The target is a tyrosine specific protein phosphatases domain-containing protein from the Terrabacteria group.

Target sequence: MKISWIEPDLLAASGIPLDAKDMHSLYQQGIRVLLSLTEQPLFTQREITPALLTDLDMAYFHVPVPDQHPPTSDQAHAISQIVAQATAKKRPLLIHCHAGVGRTGTILHLYYLERGYTFEEAKAQIRRTRVQCILLSEEQLAFVRGFEK

Starting minibinder: NKYSKEVKKAFRKLIKIEEKYAKKMEKLMKVYEKTGDFDEYERKMKKVVKEEEKEIKKLIDKAPEEVKKELEKYRSGMSITFLAERLQ

Predicted complex (target, then binder):
């Protein structure tokens, strides 16, 4: 399956994996930690089971964010810790939602803001790596803008 | 029609097992939110997965051959959503 490397060999973004073939593709591309932002866990996908993730030695985190909504502050903090810890462990992390656009885009904006980028700098970095990662709703935009300040 | 009464009964047991372990996984994420302990989260998640696998295997191993054949399709990666739709 196709993924976007936000930070080479450390952080990637995509839409939802569809089946076991996609999971094997992620493993072959080096992904070892998964963060699902979808309302349901990946286990609603055909052939994707907790056993498959364990067999591939993938850590699986599910932080359900309602479509077109920002995470809560507690969820944003948990996501920040997952990203930082996966990076420290040198375990490449994939962040995904359904399309890899709005919810994933919200998290990537927060990622760059936390690292000292301005909002416009974060937007420019994301456009360079995954142009479709945008803020789809006013609530997502407001949440990200509030993080800046 | 497509599934016997005994096969449908076994699928309902599978769904209950999955619901039980999905709740355990949600609780592990709640703990991670409070502790931030990545290694402990991963260790406990692997344990929960192995417990679920054992419970599913026990269900399959005790099942009549007709039922066993259908349940083993689940072990080969059939999703719970797919199973739930077949019972409706």
């Amino acid at each position: 399956m196709k993924i976007s490397w936000i930070e080479p060999d450390l952080l990637a973004a995509s839409g939802i994996p569809l089946d076991a073939k996609d999971m094997h593709s992620l493993y072959q591309q080096g992904i070892r930690v998964l963060l699902s932002l979808t309302e349901q866990p990946l286990f609603t996908q055909r052939e994707i089971t907790p056993a498959l993730l364990t067999d591939l030695d993938m850590a699986y985190f599910h932080v359900p964010v309602p479509d077109q909504h920002p995470p809560t502050s507690d969820q944003a903090h948990a996501i920040s810790q997952i990203v930082a810890q996966a990076t420290a462990k040198k375990r490449p992390l994939l962040i995904h939602c359904h399309a890899g656009v709005g919810r994933t885009g919200t998290i990537l904006h927060l990622y760059y803001l936390e690292r000292g980028y301005t909002f416009e700098e974060a937007k420019a970095q994301i456009r360079r790596t995954r142009v479709q990662c945008i803020l789809l709703s006013e609530e997502q935009l407001a949440f990200v803008r509030g993080f800046e300040k | 029609n497509k599934y016997s009464k005994e096969v449908k009964k076994a699928f309902r047991k599978l769904i209950k097992i999955e619901e039980k372990y999905a709740k355990k996984m949600e609780k592990l994420m709640k703990v991670y939110e409070k502790t931030g302990d990545f290694d402990e989260y991963e260790r406990k998640m692997k344990k929960v997965v192995k417990e679920e696998e054992k419970e599913i295997k026990k269900l399959i191993d005790k099942a009549p051959e007709e039922v066993k054949k259908e349940l083993e399709k689940y072990r080969s990666g059939m999703s719970i959503t797919f199973l739930a739709e077949r019972l409706q």

All structures and effects on binding described here are computed predictions, not measurements.

## Trial 1: G36H/E42Y/E52V/E53V

The binder's G36 backbone hydrogen-bonds to target Q85, and its E42 pairs with target R91 beside A59 and D57. Binder E52 grazes target P50, and E53 rests on target A51. Does G36H/E42Y/E52V/E53V gain or lose affinity?

Prediction: It loses a great deal.

No reliable pose emerges. Losing the salt bridge may contribute, but the four edits cannot be separated.

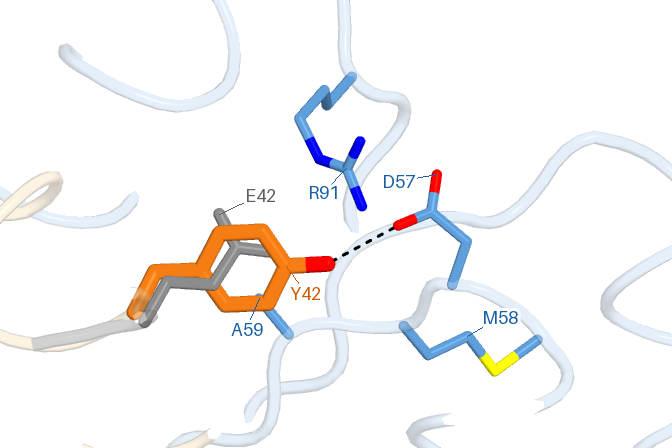
E42Y near target D57, A59 and R91, with the old side chain gray, the new one orange and target residues blue. Here and below, any dashes link polar atoms that lie close in one sampled model; the discussion ignores those that don't recur across predictions.

## Trial 2: I80P

Binder I80, in helix 4, has no lasting target contact. If we introduce I80P, does binding go down?

Prediction: No, it goes up sharply.

Proline makes no lasting contact either, so contacts do not explain the gain; it may favorably restrict the backbone. This variant becomes the working design.

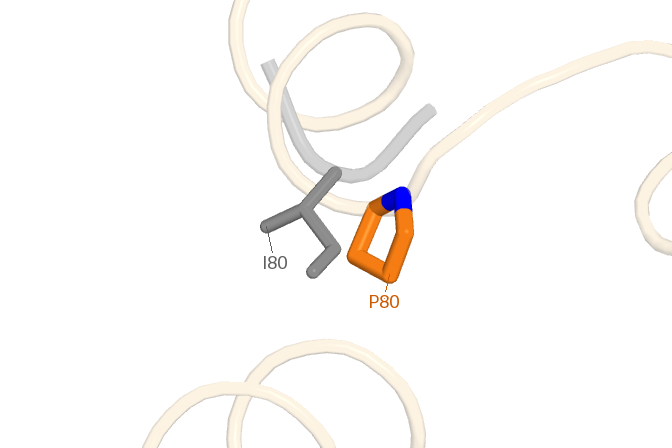
I80P, with no target residue close enough to draw.

## Trial 3: F38L/Y41F/K46M/E52I

In binder helix 2, F38 nestles among target V33, A59, F61, Q85 and K89, while Y41 lies against target F61 and hydrogen-bonds to Y60's backbone. Binder K46 skims target T54 and D57, and E52 skims target P50. Is F38L/Y41F/K46M/E52I positive, negative or null for affinity?

Prediction: Strongly negative, most likely.

The binder cannot be placed confidently, plausibly because two interface rings are altered, though no edit is isolated.

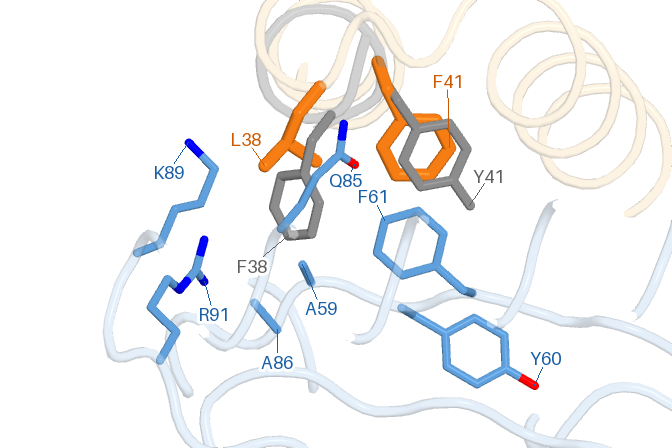
F38L/Y41F laid onto the earlier pose, near target Y60, F61 and Q85.

## Trial 4: F38M/Y41H/E52K/E53L

Binder F38 and Y41 both touch target F61, while its E52 and E53 lie by target P50 and A51. How is binding affected by F38M/Y41H/E52K/E53L?

Prediction: Very negatively.

No convincing complex forms. Flexible methionine and smaller histidine may replace the rings poorly, but the other edits could also matter.

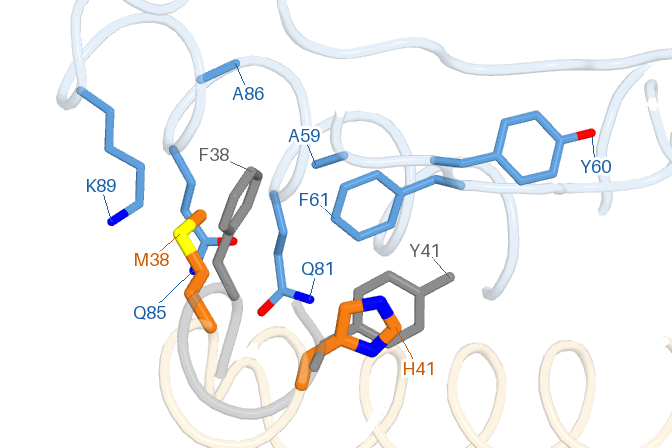
F38M/Y41H laid onto the earlier pose, near target Y60, F61 and Q85.

## Trial 5: Y41K

Binder Y41 offers its ring to target F61 and a hydrogen bond to Y60. How would you describe the impact of Y41K on binding?

Prediction: Severely negative, most likely.

This edit alone leaves the pose uncertain. A flexible, charged lysine probably cannot reproduce tyrosine's flat surface and well-placed hydroxyl.

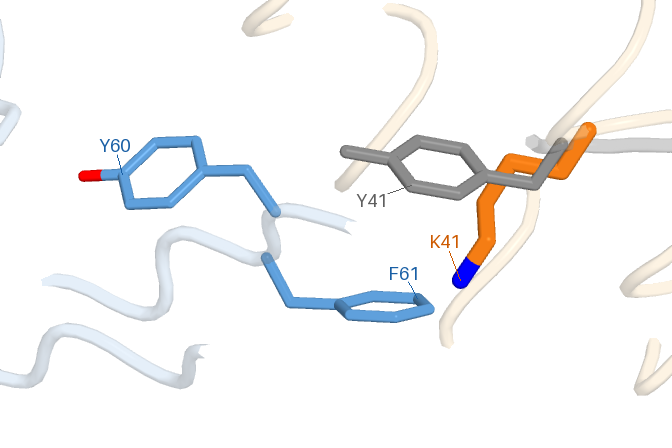
Y41K laid onto the earlier pose, beside target Y60 and F61.

## Trial 6: Y32L/Y41F/E52Y/T81M

Binder Y32 touches target F61 and I82 and hydrogen-bonds to Q85. The binder's Y41 engages target Y60 and F61, its E52 grazes P50, and its T81 meets T44. Does Y32L/Y41F/E52Y/T81M gain or lose affinity against the working design?

Prediction: It loses heavily.

The binder relocates: its L32 and F41 meet target V131, F41 also meets Q132, M81 reaches L18, and Y52 brushes H98. Removing two hydrogen-bonding tyrosines may undermine the original pose.

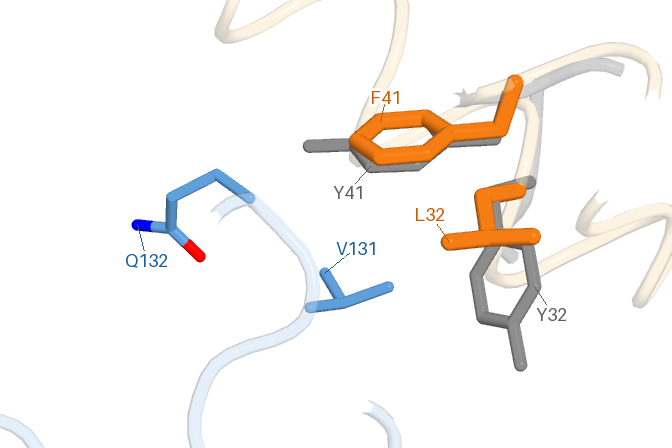
Y32L/Y41F near target V131 and Q132, with the old binder laid onto the new pose.

## Trial 7: Y32F

Binder Y32, in helix 1, leans on target F61 and I82 and hydrogen-bonds to Q85. If we introduce Y32F, does binding go down?

Prediction: No, it goes up.

F32 gives up the hydrogen bond, keeps both packing partners and adds target Q81. Binder F38 gains contact with target A86 and a backbone hydrogen bond to Q85, so dropping the hydroxyl may allow a closer fit. Y32F joins the working design.

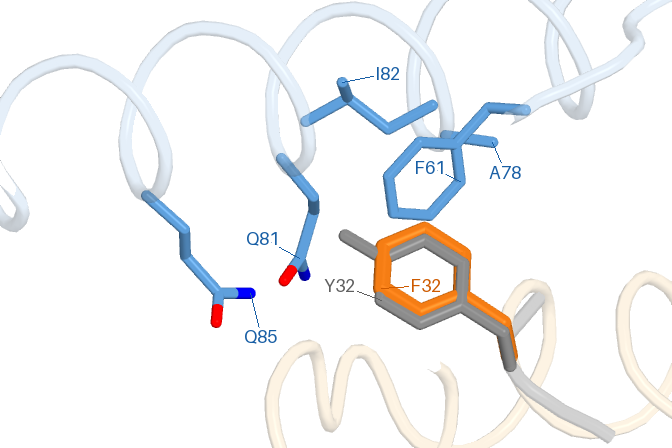
Y32F among target F61, Q81, I82 and Q85.

## Trial 8: F38V

Binder F38 occupies a pocket lined by target V33, A59, F61, Q85, A86 and K89. Is F38V positive, negative or null for affinity?

Prediction: Strongly negative, most likely.

No dependable pose remains. Valine is hydrophobic too, but presumably too short to fill the pocket.

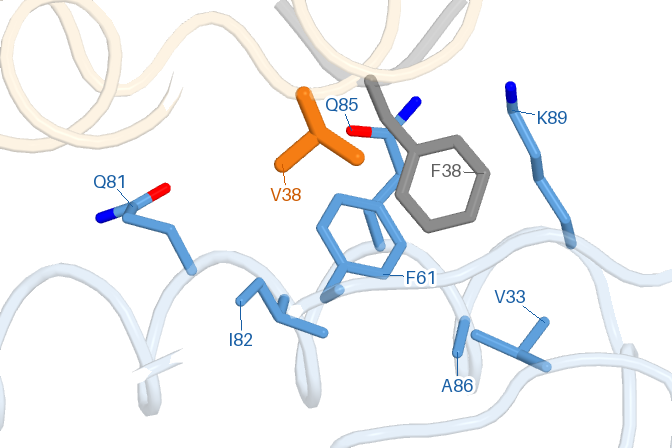
F38V near target V33, F61, Q85 and K89.

## Trial 9: F38W

Besides filling that pocket, binder F38 hydrogen-bonds through its backbone to target Q85. How is binding affected by F38W?

Prediction: It isn't, really.

W38 reaches target I82 but loses A59 and the hydrogen bond. Binder F32 also leaves target Q81, and E42 leaves A59. Gains and losses seem to cancel, and the working design keeps F38.

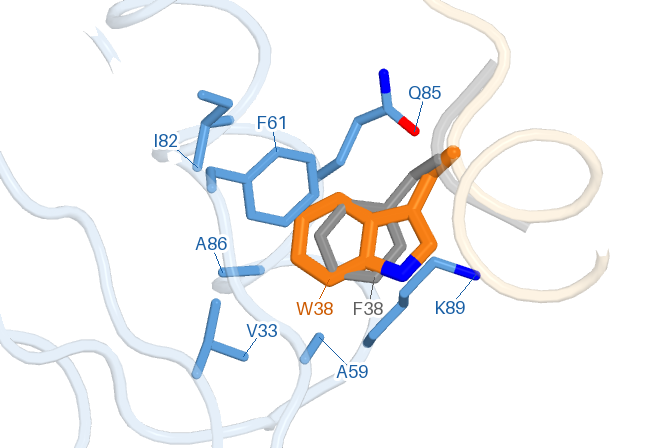
F38W among target V33, F61, I82 and Q85.

## Trial 10: S76K

Binder S76, in a loop, only brushes target E47. What is the impact of S76K on binding?

Prediction: Negligible, most likely.

Lysine also just brushes E47, forming no salt bridge, and binder F38 loses target A86. The opposite charges are probably too loosely associated to help. The edit is set aside.

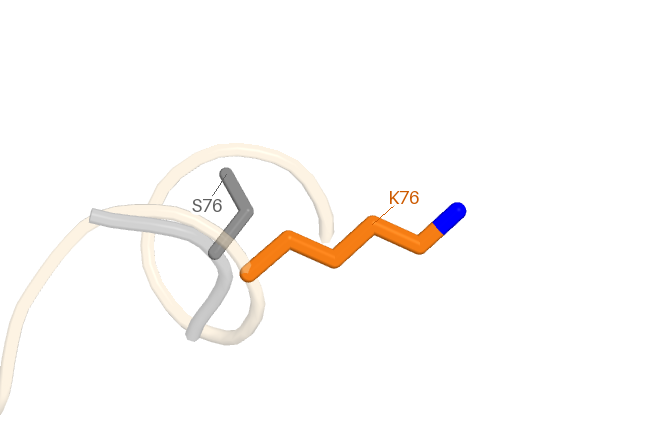
S76K, with no target residue close enough to draw.

## Trial 11: G36P/D39Q/M45L/G77A

The binder's G36 backbone bonds to target Q85, and its D39 forms a salt bridge with K89. Binder M45 grazes target Y60, and G77 grazes target R46 and E47. Does G36P/D39Q/M45L/G77A gain or lose affinity?

Prediction: It loses substantially.

In a different pose, binder P36 and Q39 lack steady partners, L45 meets target Q132 and I134, and A77 meets target Q40. Proline may distort the loop while glutamine removes a charge pair, but neither is tested alone.

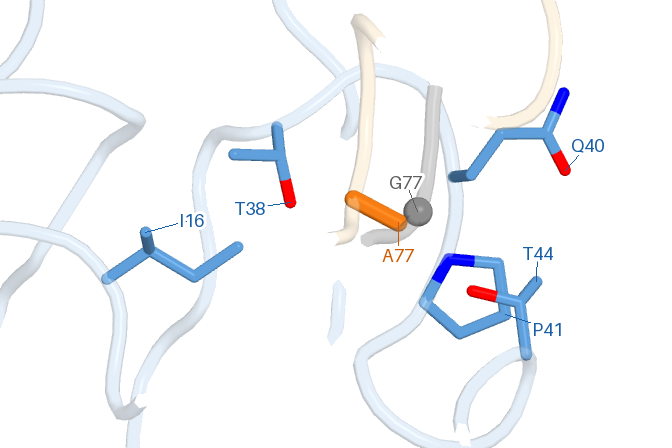
G77A near target Q40, P41 and T44, with the old binder laid onto the new pose.

## Trial 12: F38Y/Y41A/E53P/G77A

The binder's F38 fills the pocket, its Y41 holds target Y60 and F61, its E53 touches A51, and its G77 skims R46 and E47. If we introduce F38Y/Y41A/E53P/G77A, does binding go down?

Prediction: Yes, it drops steeply.

The pose is unresolved. Given Y41K, losing that tyrosine is a likely cause, though proline could also disrupt helix 2.

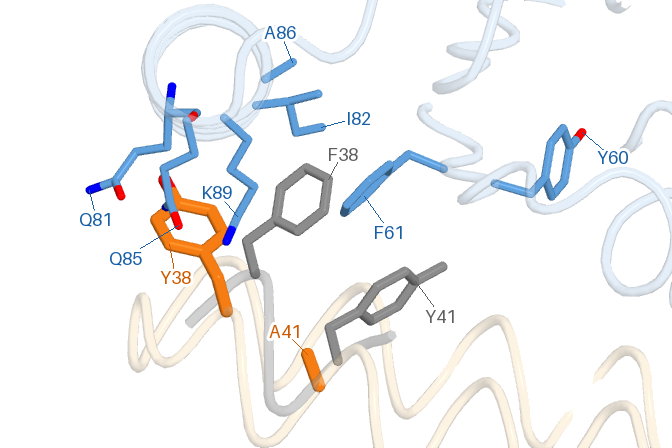
F38Y/Y41A laid onto the earlier pose, near target Y60, F61 and Q85.

## Trial 13: F38W/M45W/E72I/S76K

Binder F38 sits in the pocket, while M45 and S76 lightly touch target Y60 and E47, respectively. Binder E72, in helix 3, has no steady partner. Is F38W/M45W/E72I/S76K positive, negative or null for affinity?

Prediction: Positive, most likely.

W45 spreads across target F43, P50 and Y60, and W38 adds target I82 but loses its Q85 hydrogen bond. Binder I72 and K76 gain no contacts, and E42 leaves target A59. Since F38W and S76K are each neutral alone, W45's broad ring is the likeliest contributor, though unproven. All four edits enter the working design.

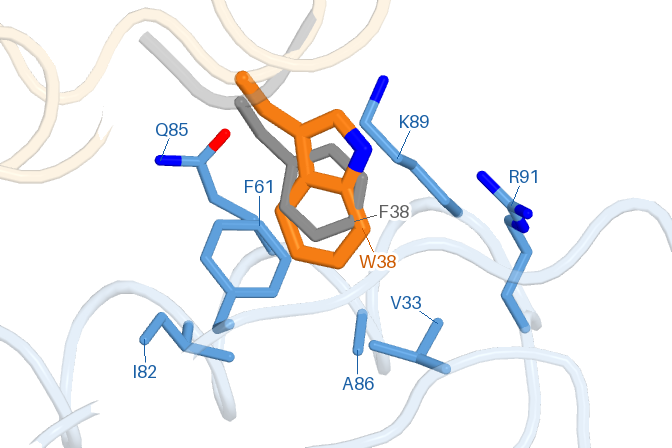
F38W among target V33, F61, I82 and K89.

## Trial 14: T81P

Binder T81, in helix 4, now has no lasting target contact. How is binding affected by T81P?

Prediction: Hardly at all.

Proline finds no partner either, which may explain the tolerance, although binder W38 loses target A59. The working design keeps T81.

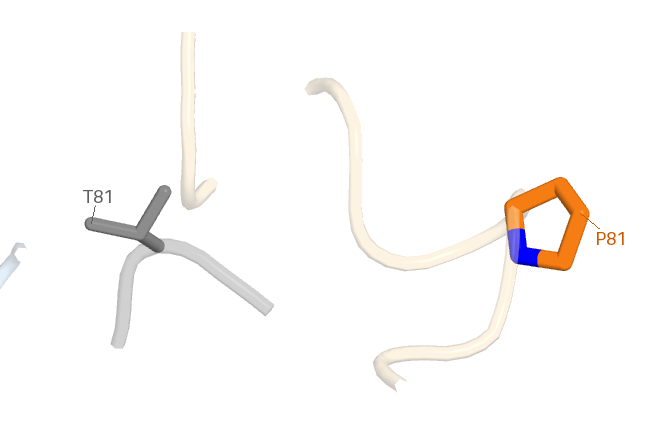
T81P, with the old binder laid onto the new pose and no target residue close enough to draw.

## Trial 15: G77L

Binder loop residue G77 just grazes target E47. How would you describe the impact of G77L on binding?

Prediction: Negligible, most likely.

L77 gains a backbone hydrogen bond to target R46, perhaps worth little where water competes for it. The edit is not kept.

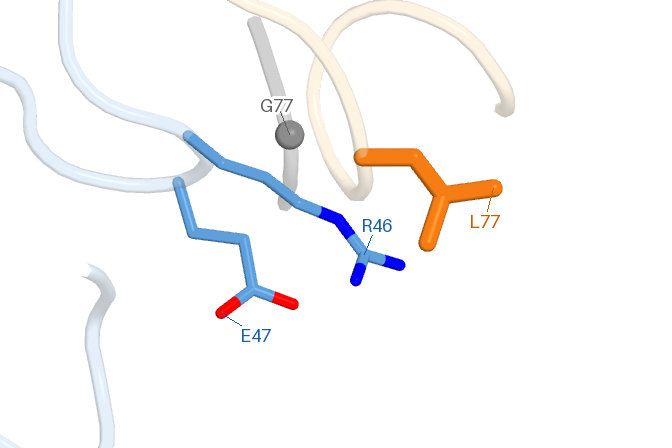
G77L beside target R46 and E47.

## Trial 16: M25F/W38F/W45F/T81P

Binder M25 touches target P50, W38 fills the pocket, and W45 covers target F43, P50 and Y60. Binder T81 lacks a steady partner. Does M25F/W38F/W45F/T81P gain or lose affinity?

Prediction: Neither; affinity is roughly conserved.

F45 keeps target Y60 and adds T54, while F25 covers target F43 and P50. Binder F38 trades target I82 and A86 for the Q85 backbone bond. The rings appear to share out a similar surface differently, and the working design stands.

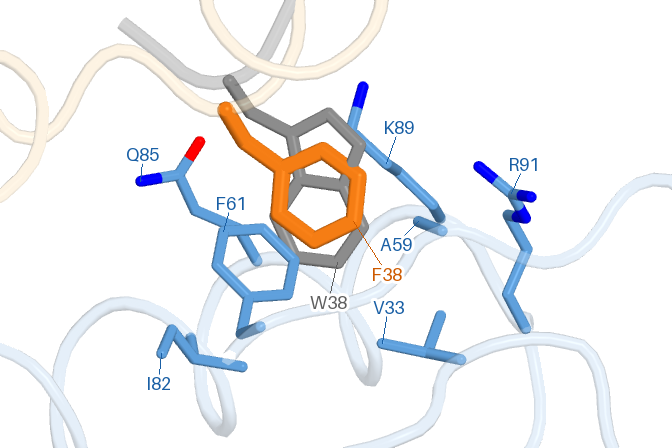
W38F among target V33, A59, F61 and Q85.

## What the target wants

The best design carries Y32F/F38W/M45W/E72I/S76K/I80P and is predicted to bind far better than the start.

Final sequence: NKYSKEVKKAFRKLIKIEEKYAKKMEKLMKVFEKTGDWDEYERKWKKVVKEEEKEIKKLIDKAPEEVKKELIKYRKGMSPTFLAERLQ

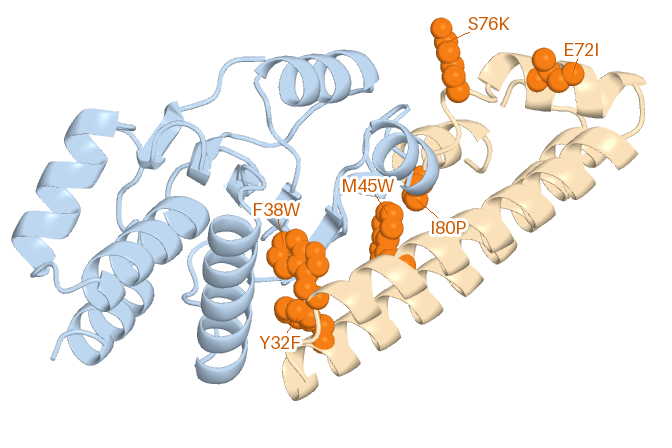
The final complex, with the target pale blue, the binder pale orange and side chains that differ from the start as orange spheres.

The predictions favor an aromatic cluster around target F61: phenylalanine over tyrosine at binder position 32, phenylalanine or tryptophan at 38, and tyrosine at 41, bonded to the target's Y60 backbone. They also appear to favor a ring over target F43 and P50, from binder W45 or from F25 alongside F45. Proline is favored at binder position 80, despite making no steady contact.

The best design retains binder G36 against target Q85, and salt bridges from binder D39, E42 and K46 to target K89, R91 and D57, though none is tested alone. The predictions argue against a small side chain such as valine at 38 or a lysine at 41, and show little reward for the single edits tried at 76, 77 and 81.